# Designing a nanobody against a PLAT domain-containing protein

Target, a PLAT domain-containing protein: MAIEWSTHVNTDFYGQDGDYKDNTEKVEFKSGREIEYLKNSLPKKKHTVNLWLKDTGTAKVDGKTEFQHFLDWYETTAKSGTVPCNLTDIITGSGTKQYKVKVTGWTGLRHKEVSLELTEA

Starting nanobody (the binder), numbered sequentially along the chain: EVQLVESGGGLVQAGESLRLSCAASGSISDARVVGWYRQPPGKQREGVAAILDDGYPKYAESVKGRFAISKANAKNTVYLQMNSLRPEDTAVYYCKVNRDRKFYWGQGTQVTVSS

Predicted structure:
């Protein structure tokens, strides 16, 4: 069952799009019909995005910064990226899609730029 | 719902400058990231520039040193200053804003750079 994003953490993903490979293949039958049945047996699309999180002592909620809330949610609720999460479709900007969220790193001190891979589930 | 209106596009010669504006129907001061994207003819939309809520800008490598992004929170407007334009900068330029766990695109403004 998909989980929800933390209510304490923004979802303002950013980054340069267009580095995704389409991992779907089309099979054309002799009749000219085309079926994407192999799509379900292939790796899902990955999206590399960034998230900008506050990590200053002046912006705590329930004793944690936004970055600390994110890490807690990621480790405990998202099971370090093994559980799909409901998010707005990051390509279309509308509707809900499920993504596994994987942290690949972060930089920064008072703010963290967190690098994520969002894999379509 | 947030409405975004881009303006400032047009036809220019290589080496000239344009300034694009993106007016938002609501406040953008809370947005962690506001960005500009472009779609060249026959190609996928690609990121150009973004501005973080602390004012720090991010740029695609192809535009670093030529483009500058800025934000005027009091006017709910994001700008893209485009200098030293090249024919490969020809595209429809879009702004993007995230709000209420959704994101919104403007309708775009055409930039055409002739050689």
């Amino acid at each position: 069952m998909a989980i929800e994003w933390s209510t304490h953490v923004n979802t303002d993903f950013y980054g340069q799009d267009g580095d995704y490979k389409d991992n779907t293949e089309k099979v054309e039958f002799k009749s000219g019909r085309e079926i994407e049945y192999l799509k379900n047996s292939l790796p899902k699309k990955k999206h590399t995005v960034n998230l900008w999180l506050k990590d200053t002592g002046t912006a705590k909620v329930d004793g944690k910064t936004e970055f600390q809330h994110f890490l807690d949610w990621y480790e405990t609720t998202a099971k370090s990226g093994t559980v799909p999460c409901n998010l707005t479709d990051i390509i279309t900007g509308s509707g809900t899609k499920q993504y596994k969220v994987k942290v690949t790193g972060w930089t920064g001190l008072r703010h963290k730029e967190v690098s994520l891979e969002l894999t379509e589930a | 719902e947030v409405q975004l209106v881009e303006s400032g596009g047009g036809l220019v010669q290589a080496g000239e400058s344009l300034r694009l504006s993106c007016a938002a129907s609501g406040s953008i001061s809370d947005a962690r990231v506001v960005g500009w994207y472009r779609q060249p003819p026959g190609k996928q939309r690609e990121g150009v520039a973004a501005i973080l809520d602390d004012g720090y800008p991010k740029y695609a490598e192809s535009v670093k040193g030529r483009f500058a992004i800025s934000k005027a929170n009091a006017k709910n407007t994001v700008y893209l200053q485009m200098n030293s334009l090249r024919p490969e900068d020809t595209a429809v330029y879009y702004c993007k804003v995230n709000r209420d766990r959704k994101f919104y695109w403007g309708q775009g403004t055409q930039v055409t750079v002739s050689s």

Every structure, and every gain, loss or tie in binding, is computed rather than measured.

## 1. V33N

V33N is expected to weaken binding, so the parent sequence stays. The binder's V33, in CDR1, rests against target Y14, and with asparagine there the complex cannot be modelled reliably. Giving up a nonpolar contact may be the cost in this background.

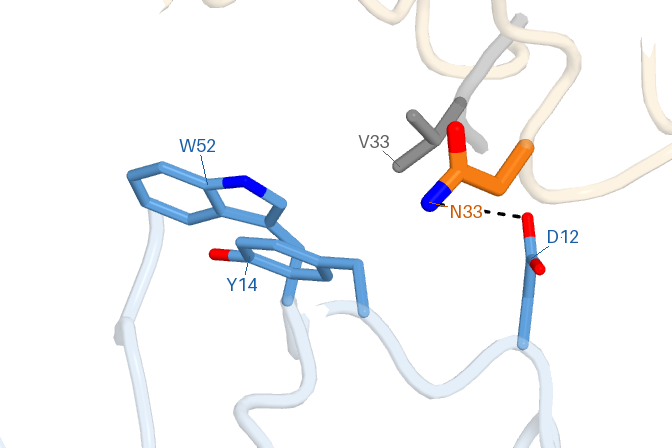
V33N near target D12, Y14 and W52, with the old side chain gray, the new one orange and target residues blue. Throughout, dashed lines are the polar contacts of just the one model drawn; the discussion ignores those that don't recur across predictions.

## 2. D53L + K58D

The predicted binding call for D53L + K58D is a large loss. In CDR2, D53 grazes target K54, while K58 forms a salt bridge with target E113. The mutant has no dependable pose. Aspartate at 58 would face a like charge, a plausible penalty, but the two mutations cannot be separated.

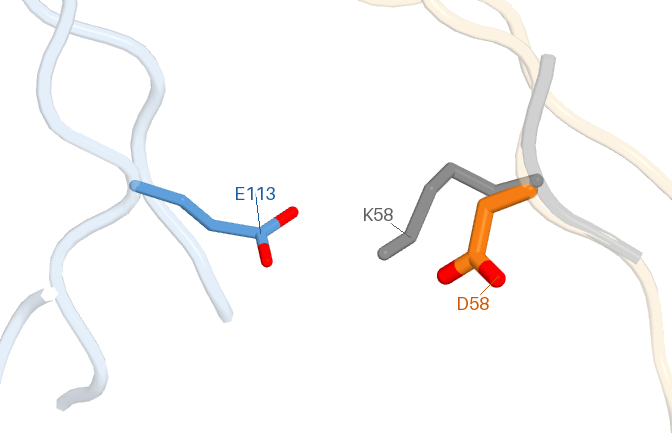
K58D beside target E113, with the mutant laid onto the parent's pose.

## 3. R32F + N98Y

After R32F + N98Y, predicted binding is far worse than that of the parent sequence. The binder's R32 lies against target N10 and D12, hydrogen bonds with D12 and the W52 backbone, and forms a salt bridge with E66. N98, in CDR3, also sits against target D12. No clear pose emerges, perhaps because bulky rings suit this polar, acidic patch poorly, though either mutation could be responsible.

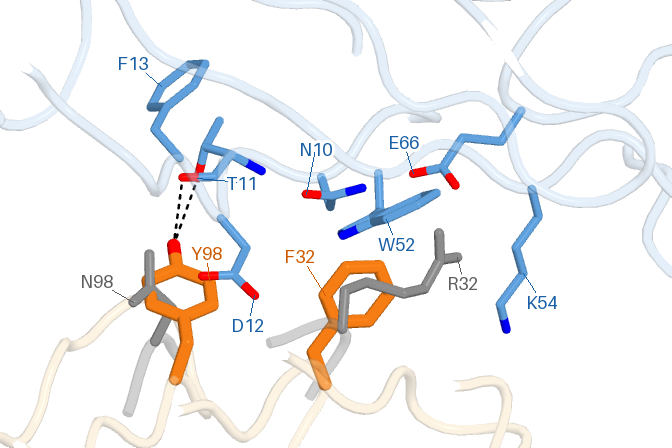
R32F + N98Y among target N10, D12, W52, K54 and E66.

## 4. K96V

With K96V, the binder is predicted to bind far more loosely, and its placement becomes uncertain. K96, at the base of CDR3, only brushes target F13. So faint a contact does not explain the loss.

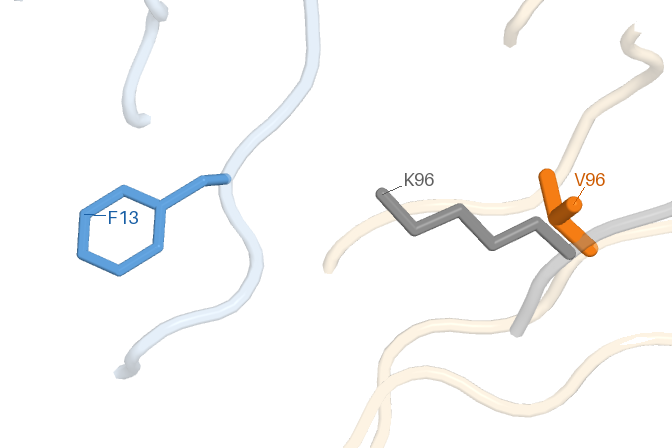
K96V near target F13, with the mutant laid onto the parent's pose.

## 5. L52R + Y59F

L52R + Y59F is expected to leave binding about as it is, and the parent sequence is kept. In CDR2, arginine preserves the leucine's contact with target W52 and adds a salt bridge to target E113. Binder residue 59 trades a faint contact with target Q16 for one with Y20. The pose shifts, bringing the binder's A50 and K58 onto target Y20 but taking its F103 off target I91, so gains and losses may cancel.

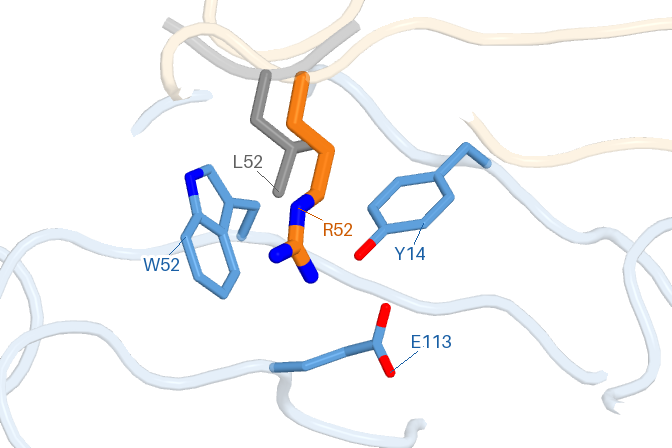
L52R near target Y14, W52 and E113.

## 6. N98I

The computed call for N98I is a large loss, with no trustworthy pose. Here the binder's N98 changes alone, suggesting that its place against target D12 suits a small polar amide better than a branched hydrocarbon.

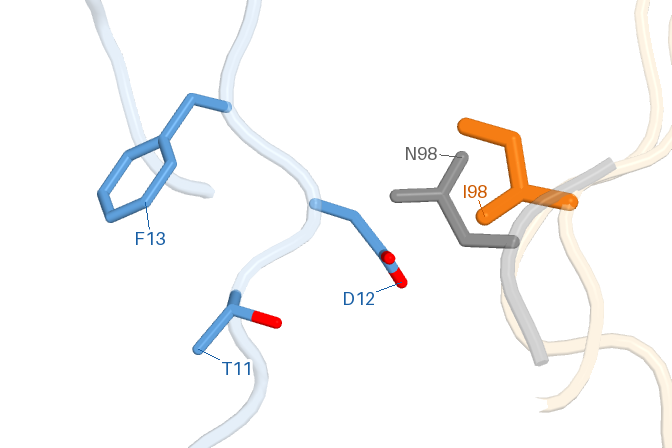
N98I near target T11, D12 and F13.

## 7. R101L

Modelled binding after R101L is worse than that of the parent sequence. R101, in CDR3, lies against target T11 and makes a backbone hydrogen bond to target T88. The mutant cannot be placed with confidence. Leucine still has that backbone, so arginine's reach or polarity may be what matters.

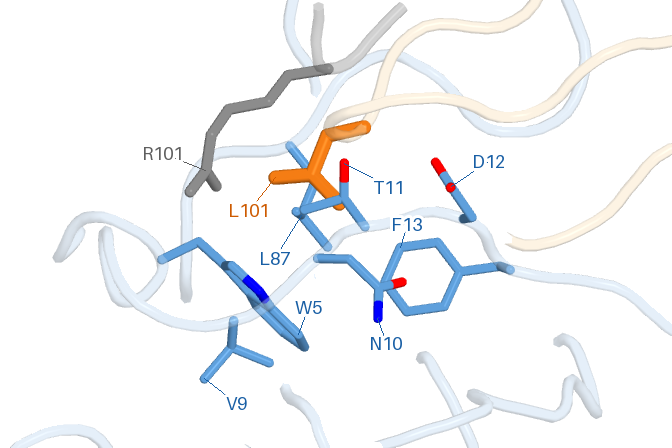
R101L near target V9, T11 and D12, with the mutant laid onto the parent's pose.

## 8. L52N

After L52N, the binder is predicted to bind much as before, and the mutation is not kept. Asparagine, like leucine, rests on target W52. The pose shifts, with the binder's V33 reaching target W52 and its R101 leaving target T11. Binder position 52 apparently tolerates a polar side chain.

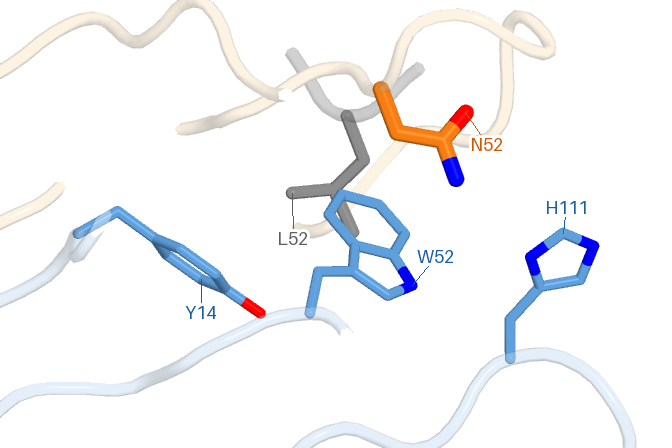
L52N near target Y14, W52 and H111.

## 9. Y56Q + P57T

Y56Q + P57T is expected to improve binding, and this mutant becomes the parent sequence. Neither original CDR2 residue touches the target steadily. Q56 now grazes target W52, while T57 remains out of contact. Elsewhere, the binder's A50 meets target Y14 and its W105 hydrogen bonds to the target I91 backbone, although R101 loses target T11 and T88. The benefit may come indirectly from a reshaped loop, and this mutant cannot assign it to either mutation.

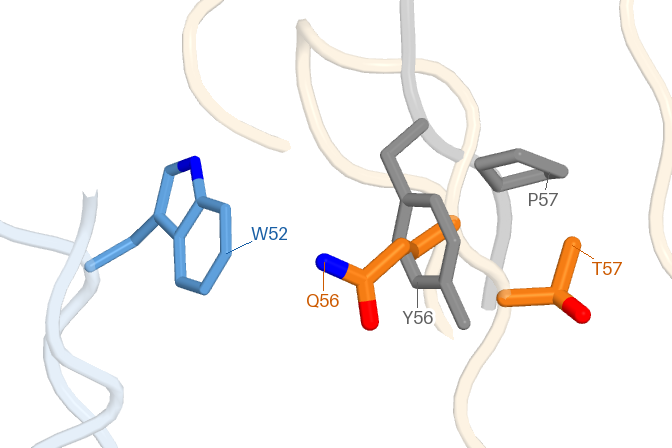
Y56Q + P57T near target W52.

## 10. R32S

The predicted call for R32S is a loss. Serine only skims target N10, D12 and W52, giving up arginine's salt bridge to E66 and hydrogen bond to the W52 backbone. The binder's G47 and A50 also lose target Q16 and Y14, respectively. Arginine's reach and charge seem to outweigh its closeness to the positively charged target K54.

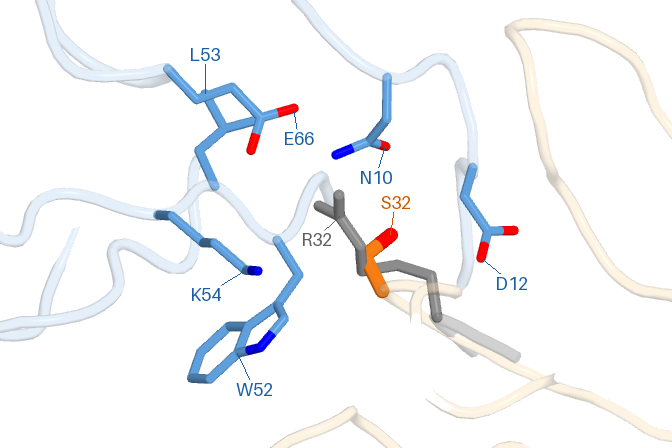
R32S among target N10, D12, W52, K54 and E66.

## 11. V33N

With V33N, predicted binding is better than that of the current parent sequence, and the mutation is carried forward. Asparagine keeps valine's contact with target Y14 and adds a hydrogen bond to the target D12 backbone. The binder's Q56 settles onto target W52, its R101 gains a backbone hydrogen bond to target D12, and its R32 is no longer close to target K54.

This same mutation was unfavorable in the first mutant. The backgrounds differ only by Y56Q + P57T, which may position the binder so that the amide finds a partner.

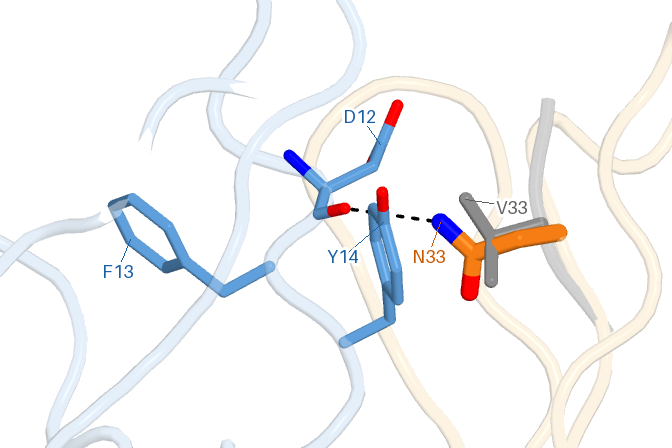
V33N beside target D12, F13 and Y14.

## 12. L52Q + D54N

After L52Q + D54N, the binder is predicted to bind far more loosely, with no settled pose. In the parent sequence, L52 contacts target Y14 and W52, and the binder's D54 also lies against that tryptophan. Lost nonpolar packing or lost negative charge could be responsible. The earlier tolerance of polar residues at binder position 52 cautions against blaming glutamine alone.

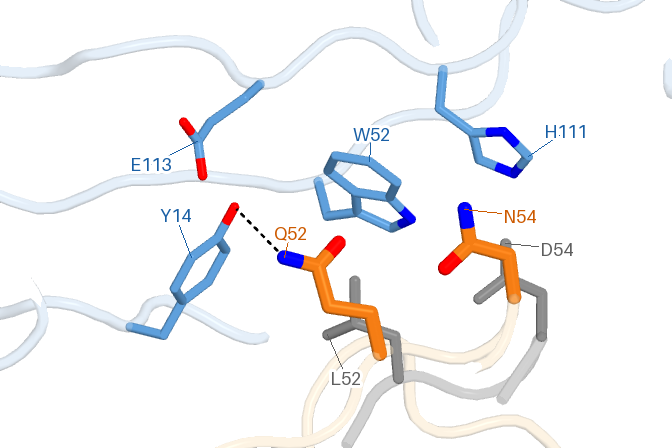
L52Q + D54N near target Y14, W52, H111 and E113.

## 13. F103Y

F103Y is expected to weaken binding. F103, in CDR3, nestles against target I90, T92 and G93. Tyrosine hydrogen bonds to the target T11 backbone but keeps only G93 of those contacts, and the binder's W105 loses its bond to target I91. Satisfying the added hydroxyl seems to cost more in packing than it returns.

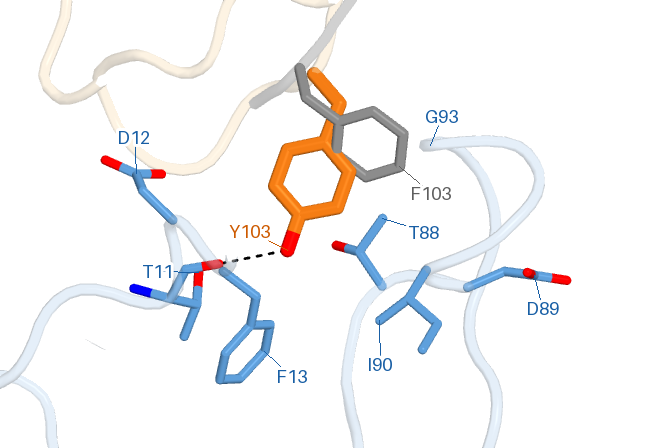
F103Y near target T11, I90 and G93.

## 14. R99M

The modelled call for R99M is a large loss, and the pose becomes unreliable. R99, in CDR3, has only a glancing contact with target D12. Methionine removes a positive charge near that acid, but the contacts alone do not account for so large an effect.

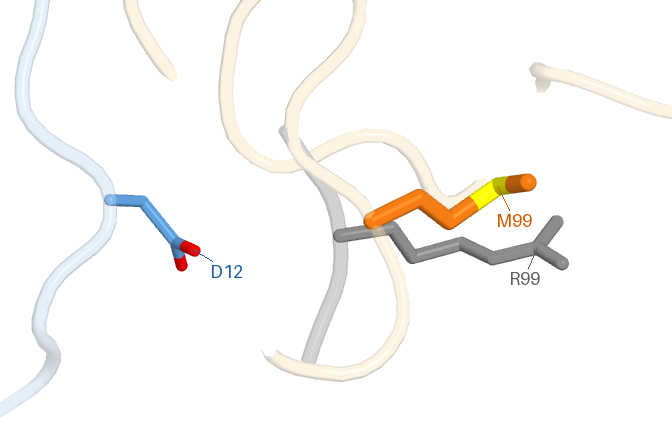
R99M near target D12, with the mutant laid onto the parent's pose.

## 15. L52F

Computed binding after L52F is better than that of the parent sequence, so the mutation is kept. Phenylalanine touches the same target residues as leucine, Y14 and W52, and its broad ring probably fits these aromatics better. The binder's R32 gains a backbone hydrogen bond to target D12 and lies against target K54 despite their like charges. The gain comes even though binder G47, N98 and R101 lose hydrogen bonds to target Q16, F13 and T7, respectively.

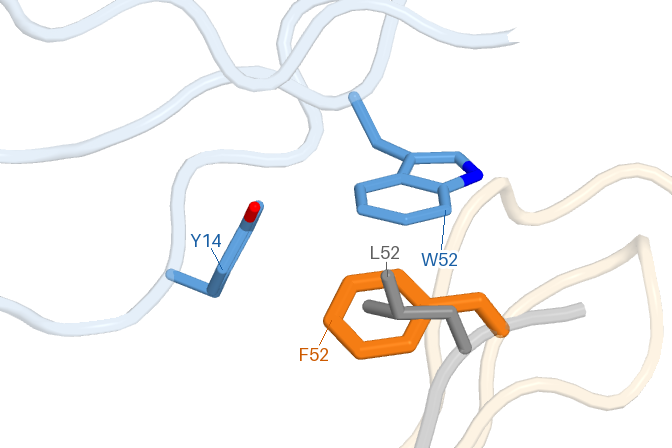
L52F beside target Y14 and W52.

## 16. F103T

After F103T, the binder is predicted to bind far more loosely. F103 spans target I90 through G93, with a hydrogen bond between its backbone and that of G93. Threonine retains only the packing against G93. The binder's N98 gains a hydrogen bond to the target T11 backbone, while R101 loses one to target V9. Together with F103Y, this suggests that the site favors a large, wholly nonpolar ring.

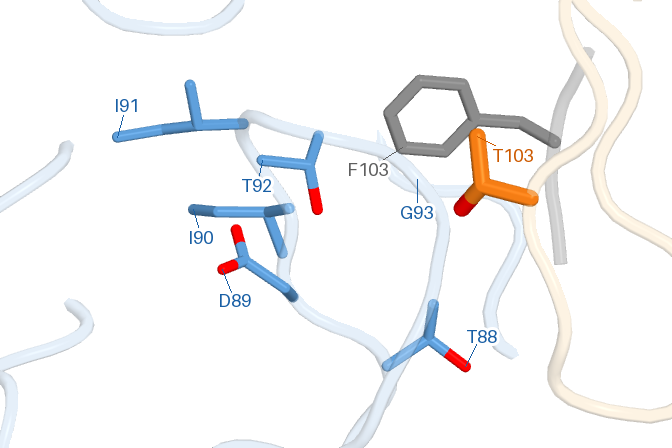
F103T beside target I90, I91, T92 and G93.

## 17. Q56Y

Q56Y is expected to weaken binding greatly. Both side chains lie against target W52, but with tyrosine the pose shifts. The binder's R32 leaves target K54, and F103 loses its backbone bond to target G93. The ring may be too bulky to sit here without displacing the binder. This reversion supports a role for Q56 in the present background, while T57 remains untested alone.

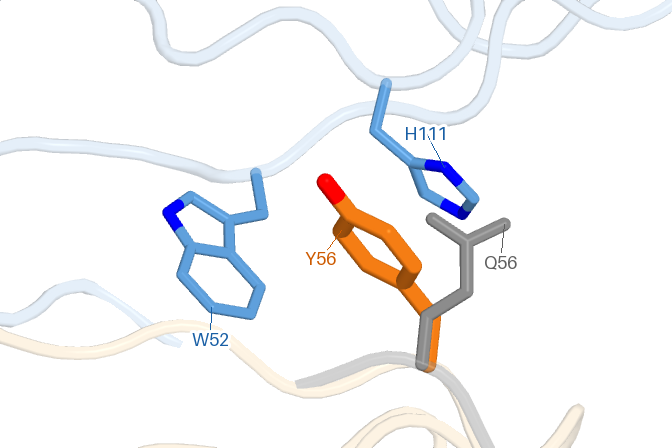
Q56Y near target W52 and H111, with the parent laid onto the mutant's pose.

## What this target wants from a binder

The best design carries V33N + L52F + Y56Q + P57T. It is predicted to bind far better than the starting nanobody, with a confidently modelled interface.

Final sequence: EVQLVESGGGLVQAGESLRLSCAASGSISDARNVGWYRQPPGKQREGVAAIFDDGQTKYAESVKGRFAISKANAKNTVYLQMNSLRPEDTAVYYCKVNRDRKFYWGQGTQVTVSS

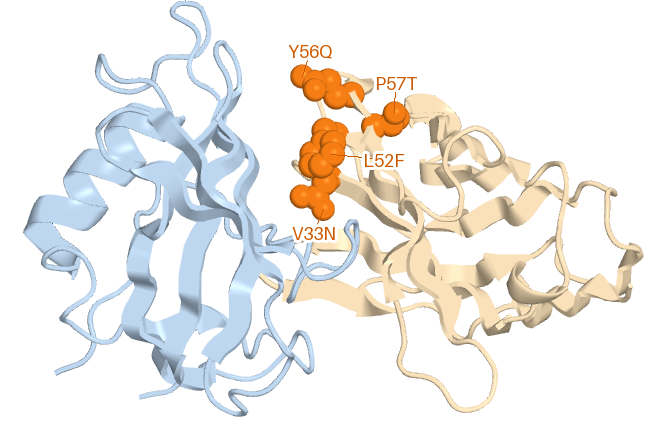
The final complex, with the target pale blue, the binder pale orange and side chains that differ from the start as orange spheres.

The predictions favor phenylalanine at two binder positions: F52 against target Y14 and W52, and F103 along the target loop from I90 to G93. Beside target W52, they prefer glutamine to tyrosine at binder position 56.

Around target D12, they favor polar and positive side chains. The binder's R32 reaches target E66, its N98, R99 and R101 are best retained, and N33 helps once Q56 and T57 are present. The final model also pairs binder D53 with target K54, binder D54 with target H111, and binder K58 with target E113, though none of these was mutated alone.

The predictions argue against shortening R32, making binder positions 98, 99 or 101 nonpolar, and shrinking F103 or adding a hydroxyl to it. They also warn against treating a lightly contacting residue such as the binder's K96 as dispensable, or assuming that a new hydrogen bond will repay lost packing.